Target, a winged helix-turn-helix domain-containing protein from Photobacterium angustum: MLNNYRIKNVTFCSNRAVLSNGEQQQELNFTEAKLLEILLSKVNETVLKETLKEFAWQHTVVTDSSLTKSIAKLRKALVFFFRG

Starting nanobody, numbered sequentially along the chain: QVQLVESGGGSVQAGGSLRLSCAASGSTSSIEMYGWFRQAPGKEREGVAALSTGDGSTYYANSVKGRFTVSLDNAKNTVYLQMNSLKPEDTALYYCAASRDDFFFPLNEFFYDYWGQGTQVTVSA

Predicted complex (target, then binder):
């Protein structure tokens, strides 16, 4: 996996779990960062629910609700950077 | 709110074509991305095609590139999926979806806010 990813004008450092636009930074928690990492590695592909769960929670079995809640938090972080 | 209604599903022989329609109503000016998804029996739902309402960019799953075309008629607020050279593997319930955000994850269902009820496509060998 790459250490730095670009989403339009925002940079994501997967090792540090940090989103930055050069003026502001936001740290993601472990799960959010892992979700974003796998999604960015497969931008033009479907990443299946089970793949998202396995990558972000590793050996822990989680519900679809846990996945949905974590994606919602990730979306809020992204919106903050793009829209304020 | 946005409502999405799919139509155009049906049965067709392998090699045939179908055109799906998705009529959008409500707060459609807020939509930044339309997407088509499908779910075959016993499988997870997967992204098929997507279109940005901003710049008109289109995105396709590798399994459908060259065979499927997504398009938008802004005047009718209707999104289309033209499906050519259909294969039995394309058999699925097809969903139209819309997102208020263009997050560069066009084929991932978790980034879509509004969903239709689905229309069945069945492709016979």
């Amino acid at each position: 996996m790459l250490n730095n990813y670009r989403i339009k004008n925002v940079t994501f450092c997967s090792n540090r779990a940090v989103l930055s636009n050069g003026e502001q930074q936001q740290e993601l928690n472990f799960t959010e960062a892992k979700l974003l990492e796998i999604l960015l590695s497969k931008v033009n592909e479907t990443v299946l629910k089970e793949t998202l769960k396995e990558f972000a929670w590793q050996h822990t079995v989680v519900t679809d609700s846990s996945l949905t809640k974590s994606i919602a938090k990730l979306r809020k972080a992204l919106v903050f950077f793009f829209r304020g | 709110q946005v409502q999405l209604v799919e139509s155009g599903g049906g049965s067709v022989q392998a090699g045939g074509s179908l055109r799906l329609s998705c009529a959008a109503s409500g707060s459609t000016s807020s939509i930044e991305m339309y997407g088509w998804f499908r779910q075959a029996p016993g499988k997870e739902r997967e992204g098929v095609a997507a279109l940005s309402t901003g710049d008109g960019s289109t995105y396709y799953a590798n399994s459908v590139k060259g065979r499927f075309t997504v398009s938008l008629d802004n005047a009718k607020n209707t999104v289309y999926l033209q499906m050519n050279s259909l294969k039995p593997e394309d058999t699925a319930l097809y969903y139209c979806a819309a997102s208020r955000d263009d997050f560069f994850f066009p084929l991932n269902e978790f980034f879509y806010d509004y969903w239709g009820q689905g229309t069945q496509v069945t492709v016979s060998a």

All structures and binding outcomes here are computed predictions, not laboratory measurements.

## Trial 1

Problem: Is the nanobody predicted to bind more strongly with aspartate 101 to glutamate and phenylalanine 110 to lysine, both in CDR3?

Solution: No, it appears to bind far more weakly, and cannot be placed reliably on the target. The parent's Asp101 pairs with target Arg75 and Arg83, while Phe110 nestles among Lys49, Leu52, Leu67 and Ile71. A positive charge probably suits that greasy pocket poorly, though neither change is tested alone.

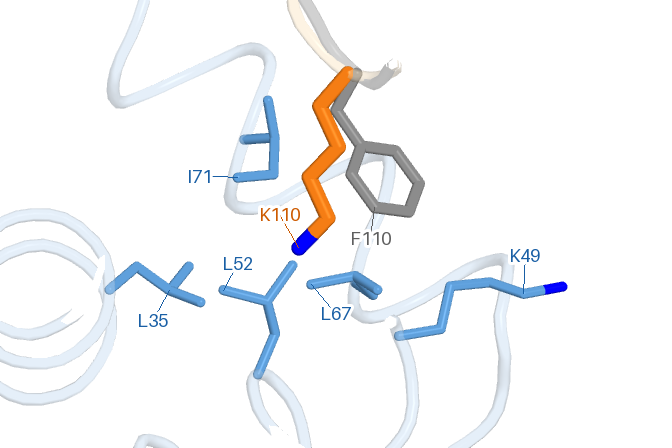
Phenylalanine 110 to lysine, overlaid on the parent's pose near target Leu52, Leu67 and Ile71, with the old side chain gray, the new orange and the target blue. The close-ups each come from a single predicted structure, whose polar contacts are dashed; some don't hold up in repeat predictions, and the text doesn't count them.

## Trial 2

Problem: Which way does binding move with arginine 100 to tyrosine and asparagine 108 to valine in CDR3?

Solution: Neither way, by prediction, so the parent stays. Tyr100 removes a like charge near target Arg75 but only grazes Arg83. Val108 touches target Leu39 and Val47, giving up asparagine's backbone hydrogen bonds. Gains and losses may cancel.

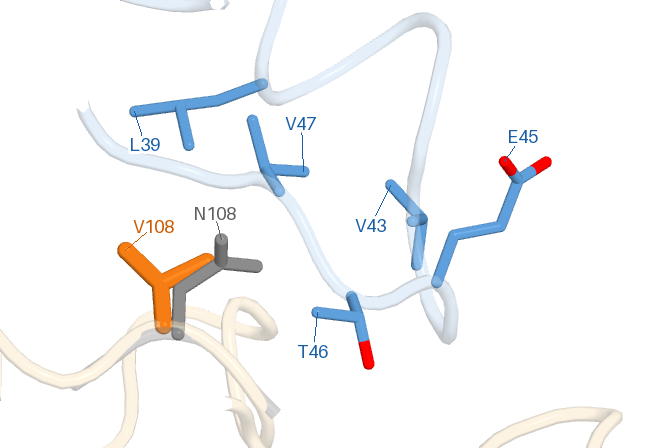
Asparagine 108 to valine beside target Leu39, Glu45 and Val47.

## Trial 3

Problem: Do phenylalanine 103 to histidine and tyrosine 112 to arginine in CDR3 improve, impair or maintain binding?

Solution: They likely impair it greatly, leaving no dependable model of the complex. The parent's Phe103 lies against target Arg75, Leu78, Val79 and Phe82, and Tyr112 skims Arg75. Histidine may be too polar for this patch, and the new arginine may repel Arg75.

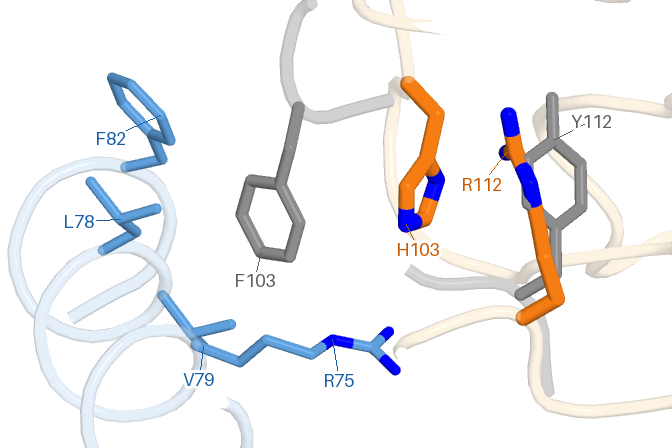
Phenylalanine 103 to histidine and tyrosine 112 to arginine, overlaid on the parent's pose near target Arg75, Leu78 and Phe82.

## Trial 4

Problem: Is stronger binding predicted with phenylalanine 105 to alanine and phenylalanine 110 to alanine?

Solution: No, it appears much weaker. Phe105 covers Leu36, Leu39 and Leu40 on a target helix, whereas alanine reaches only Leu39. Ala110 keeps only target Ile71. The binder's Phe104 moves onto the three leucines, but apparently cannot make up for two lost rings.

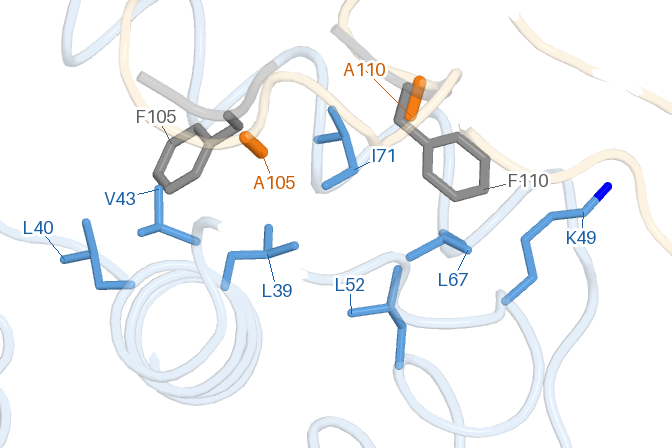
Phenylalanine 105 to alanine and phenylalanine 110 to alanine near target Leu39, Leu40, Leu52 and Ile71.

## Trial 5

Problem: In which direction do leucine 107 to tyrosine and phenylalanine 110 to tyrosine shift binding?

Solution: Upward: predicted binding improves, and this variant becomes the parent. Tyr107 keeps the backbone hydrogen bond to target Thr46 and extends side-chain contact from Glu45 alone to the loop spanning Val43 to Thr46. Tyr110 loses target Lys49 but retains Leu52, Leu67 and Ile71. Broader loop coverage may explain the gain, although either tyrosine could contribute.

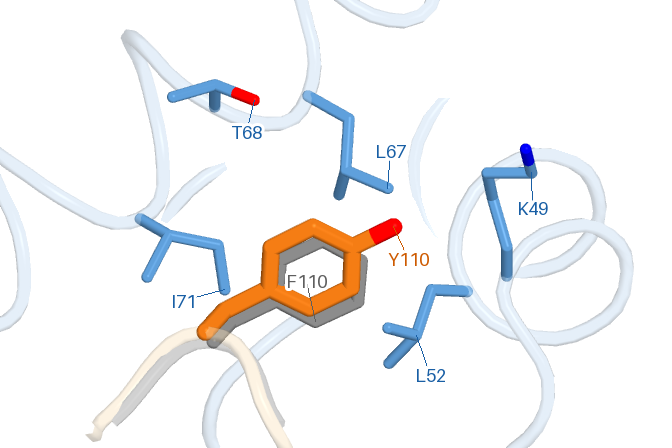
Phenylalanine 110 to tyrosine among target Leu52, Leu67 and Ile71.

## Trial 6

Problem: Will phenylalanine 105 to tyrosine and proline 106 to arginine help, harm or preserve binding?

Solution: They likely harm it. Tyr105 keeps target Leu36 and Leu39 but trades Leu40 for Leu78. Pro106 brushes target Val43, while arginine finds no lasting partner. A hydroxyl among leucines may be costly, or CDR3 may miss proline's rigidity.

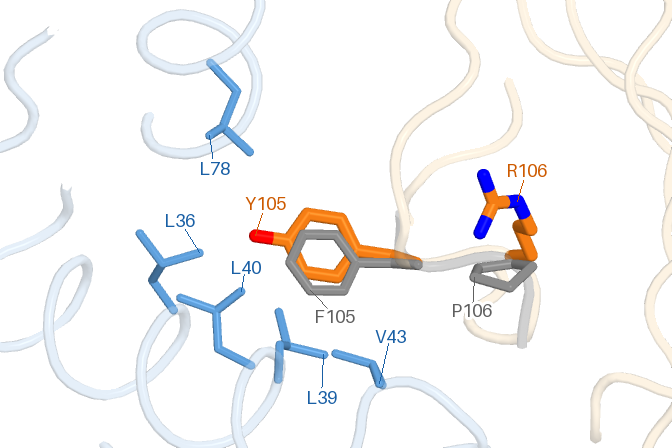
Phenylalanine 105 to tyrosine and proline 106 to arginine near target Leu36, Leu40 and Val43.

## Trial 7

Problem: Is binding predicted to strengthen with aspartate 101 to tryptophan and asparagine 108 to glutamine?

Solution: Yes, it appears stronger, and both changes carry forward. Trp101 gives up salt bridges to target Arg75 and Arg83 to rest against Val79, Phe82 and Arg83. The longer Gln108 keeps the hydrogen bond to target Val47's backbone, adds one to Glu45's, and touches Thr46 and Val47 as well as Leu39. Both buried surface and added hydrogen bonding plausibly help.

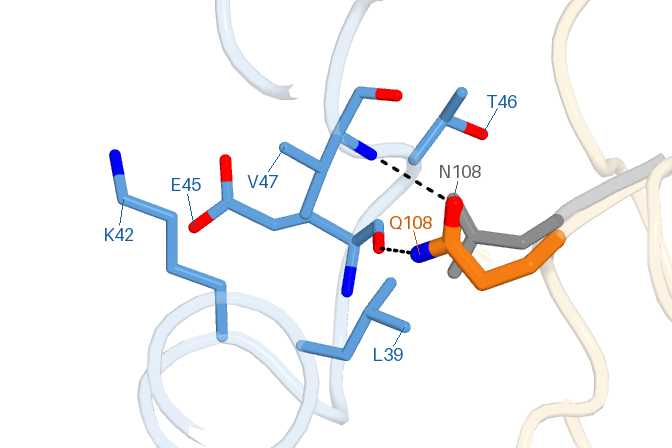
Asparagine 108 to glutamine beside target Glu45, Thr46 and Val47.

## Trial 8

Problem: Which way does aspartate 102 to glutamate in CDR3 move binding?

Solution: No shift is predicted, and the parent stays. Asp102 makes a backbone hydrogen bond to target Lys8, while glutamate only brushes Lys8 and Phe82. The charge is preserved, and that bond seems to matter little.

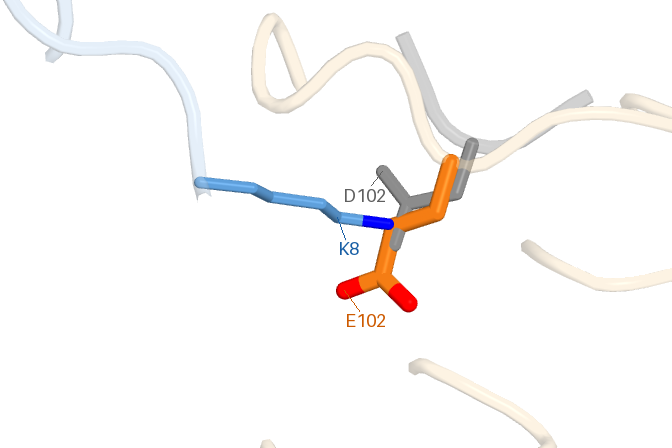
Aspartate 102 to glutamate near target Lys8.

## Trial 9

Problem: Does glycine 54 to serine in CDR2 improve, impair or maintain binding?

Solution: It likely maintains it, and the parent is kept. Neither residue makes sustained contact with the target, so the added hydroxyl presumably has nothing to engage.

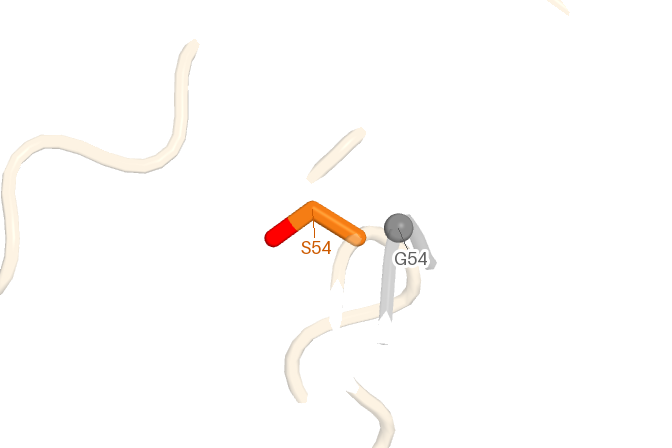
Glycine 54 to serine, with no target residue close enough to draw.

## Trial 10

Problem: Is the variant with phenylalanine 104 to proline in CDR3 predicted to bind more strongly?

Solution: Yes, it appears to, and it becomes the parent. Phe104 touches target Ile7 and Lys8. Proline keeps only Ile7, but the binder's Asp102 now forms a salt bridge with Lys8, while Tyr110 loses target Leu67. Proline may stiffen the loop and leave room for that charge pair.

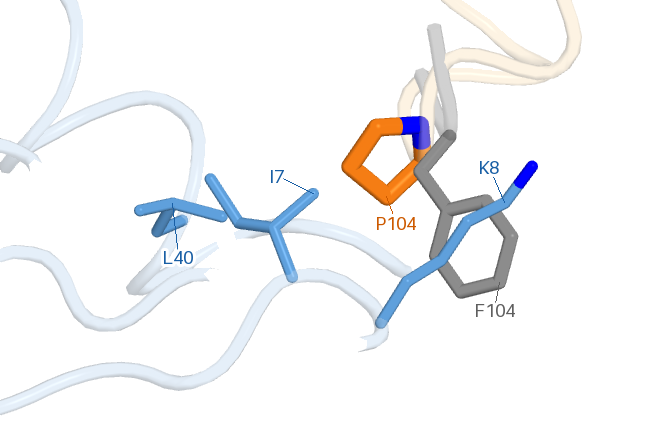
Phenylalanine 104 to proline beside target Ile7 and Lys8.

## Trial 11

Problem: In which direction does binding go with tryptophan 101 to glutamate and tyrosine 107 to leucine?

Solution: Downward: predicted binding deteriorates. Glu101 forms a salt bridge with target Arg83 but loses Phe82. Leu107 no longer reaches target Val43, and the binder's Gln108 loses its hydrogen bond to Val47. The new charge pair seems a poor exchange for the two rings.

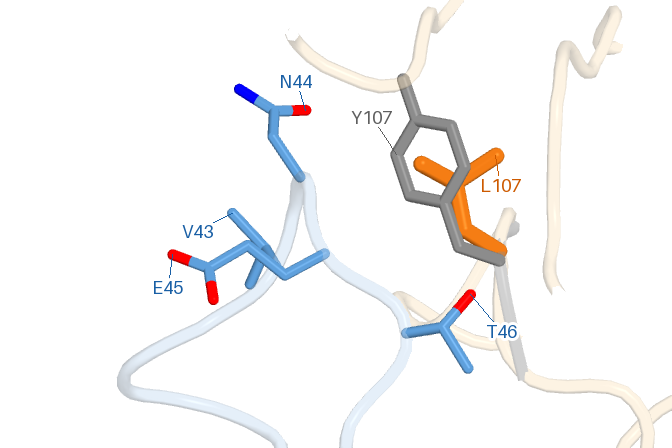
Tyrosine 107 to leucine along target Val43, Asn44, Glu45 and Thr46.

## Trial 12

Problem: Should phenylalanine 103 to isoleucine and tyrosine 110 to isoleucine raise, lower or preserve binding?

Solution: They likely lower it sharply. Ile103 loses the whole patch from target Arg75 to Phe82, and the binder's Trp101 shifts toward Arg75 and Leu78. Ile110 keeps target Ile71 but loses Leu52 and a backbone hydrogen bond to Arg75. Hydrophobicity alone seems insufficient without a ring's reach.

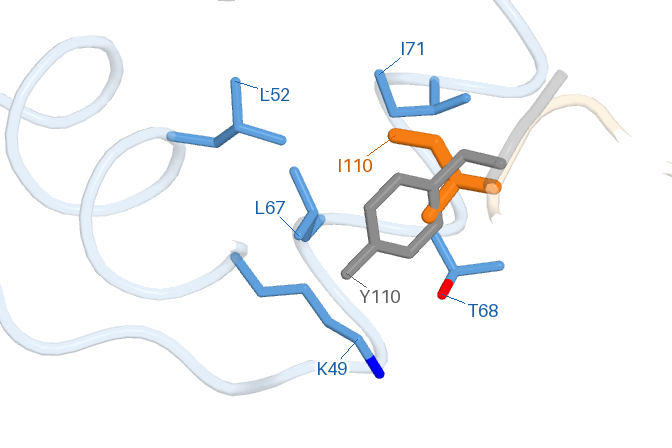
Tyrosine 110 to isoleucine near target Leu52 and Ile71.

## Trial 13

Problem: Is tighter binding predicted with phenylalanine 111 to methionine and aspartate 113 to glutamine in CDR3?

Solution: No, it appears far weaker. Phe111 bridges two target helices through Leu39, Ile71 and Arg75, while methionine meets only Leu78. Neutral Gln113 forfeits the salt bridge to target Arg75. The binder's Trp101, Phe103 and Phe105 each lose a contact too, suggesting that the surrounding loop is unsettled.

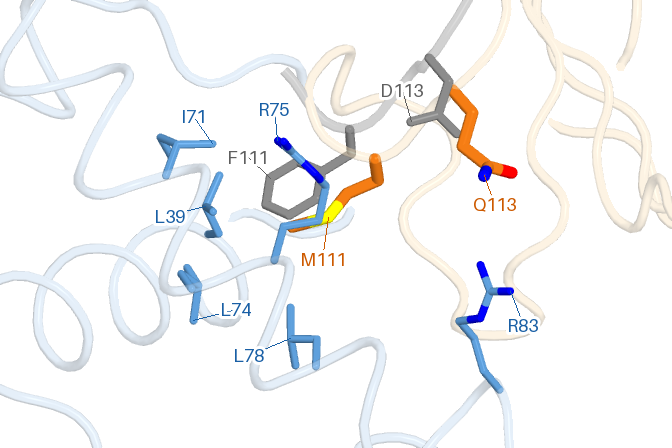
Phenylalanine 111 to methionine and aspartate 113 to glutamine near target Leu39, Arg75 and Leu78.

## Trial 14

Problem: Which way do tryptophan 101 to glutamate and proline 106 to glycine take binding?

Solution: Downward: predicted binding deteriorates steeply. Glu101 again pairs with target Arg83 and loses Phe82, and Gly106 drops the light touch on Val43. The binder's Asp102 also loses its salt bridge to target Lys8. Glycine may loosen the loop, compounding the loss of tryptophan.

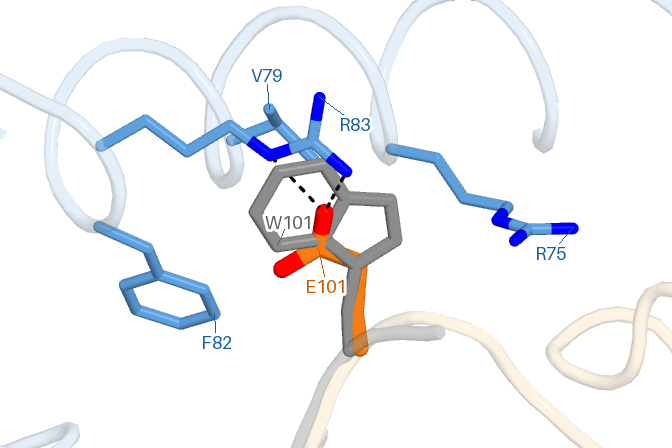
Tryptophan 101 to glutamate near target Val79, Phe82 and Arg83.

## Trial 15

Problem: Do glutamine 108 to leucine and aspartate 113 to tyrosine improve, impair or maintain binding?

Solution: They likely impair it severely, and no trustworthy bound arrangement emerges. Leucine cannot make glutamine's hydrogen bonds to target Glu45 and Val47, nor tyrosine the salt bridge to Arg75. Valine at 108 is tolerated in an earlier pairing, which tentatively points to the lost aspartate.

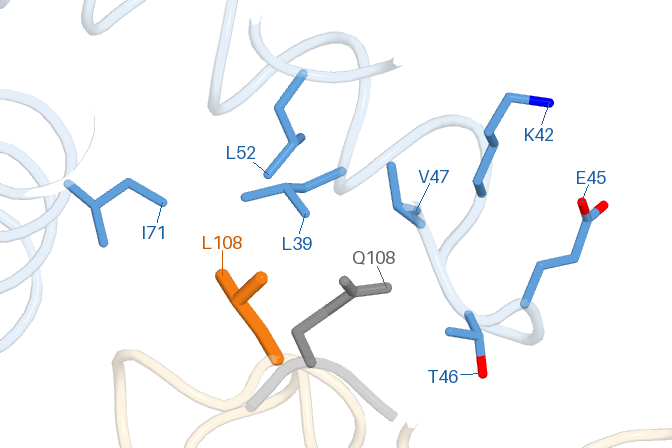
Glutamine 108 to leucine, overlaid on the parent's pose near target Leu39, Glu45 and Val47.

## Trial 16

Problem: Is binding predicted to be stronger with phenylalanine 103 to isoleucine and tyrosine 110 to serine?

Solution: No, it appears much weaker. Ile103 again falls away from the target, and Ser110 loses Leu52 and hardly reaches Ile71. Serine offers a hydroxyl but no ring, so the pocket probably goes unfilled.

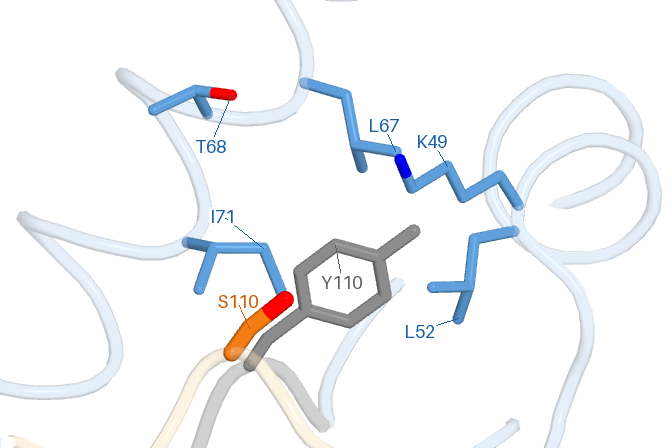
Tyrosine 110 to serine near target Leu52 and Ile71.

## What the target wants

The best design comes from trial 10 and is predicted to bind far better than the start. It carries Trp101, Pro104, Tyr107, Gln108 and Tyr110.

Final sequence: QVQLVESGGGSVQAGGSLRLSCAASGSTSSIEMYGWFRQAPGKEREGVAALSTGDGSTYYANSVKGRFTVSLDNAKNTVYLQMNSLKPEDTALYYCAASRWDFPFPYQEYFYDYWGQGTQVTVSA

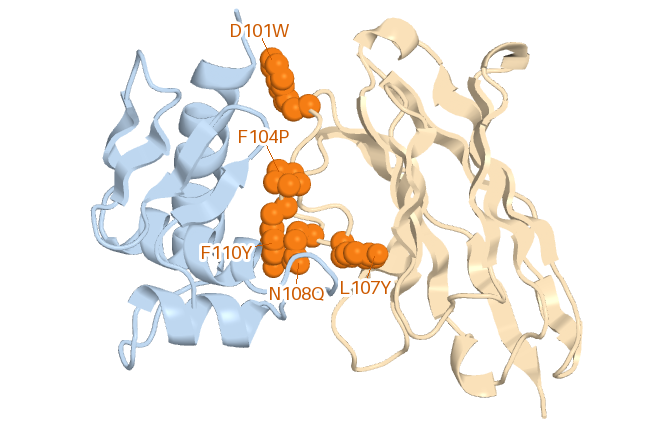
The final complex, with the target pale blue, the binder pale orange and the changed side chains as orange spheres.

The predictions favor a CDR3 that spreads aromatic rings across the target's helices: Trp101 and Phe103 around target Val79 and Phe82, Phe105 on Leu36, Leu39 and Leu40, Tyr110 on Leu52 and Ile71, and Phe111 between Leu39 and Arg75.

Along the target loop from Val43 to Val47, they favor the binder's broad Tyr107 and hydrogen-bonding Gln108, with framework Glu44, Glu46 and Gly47 holding target Thr46 to Lys49 nearby. Acidic binder residues at 102 and 113 complement target Lys8 and Arg75, and prolines at 104 and 106 may brace CDR3.

The predictions disfavor replacing the rings at 101, 103, 105, 110 and 111 with smaller, aliphatic or charged side chains, and giving up Pro106 or Asp113. Most of these changes are made in pairs, so each position's share remains an inference.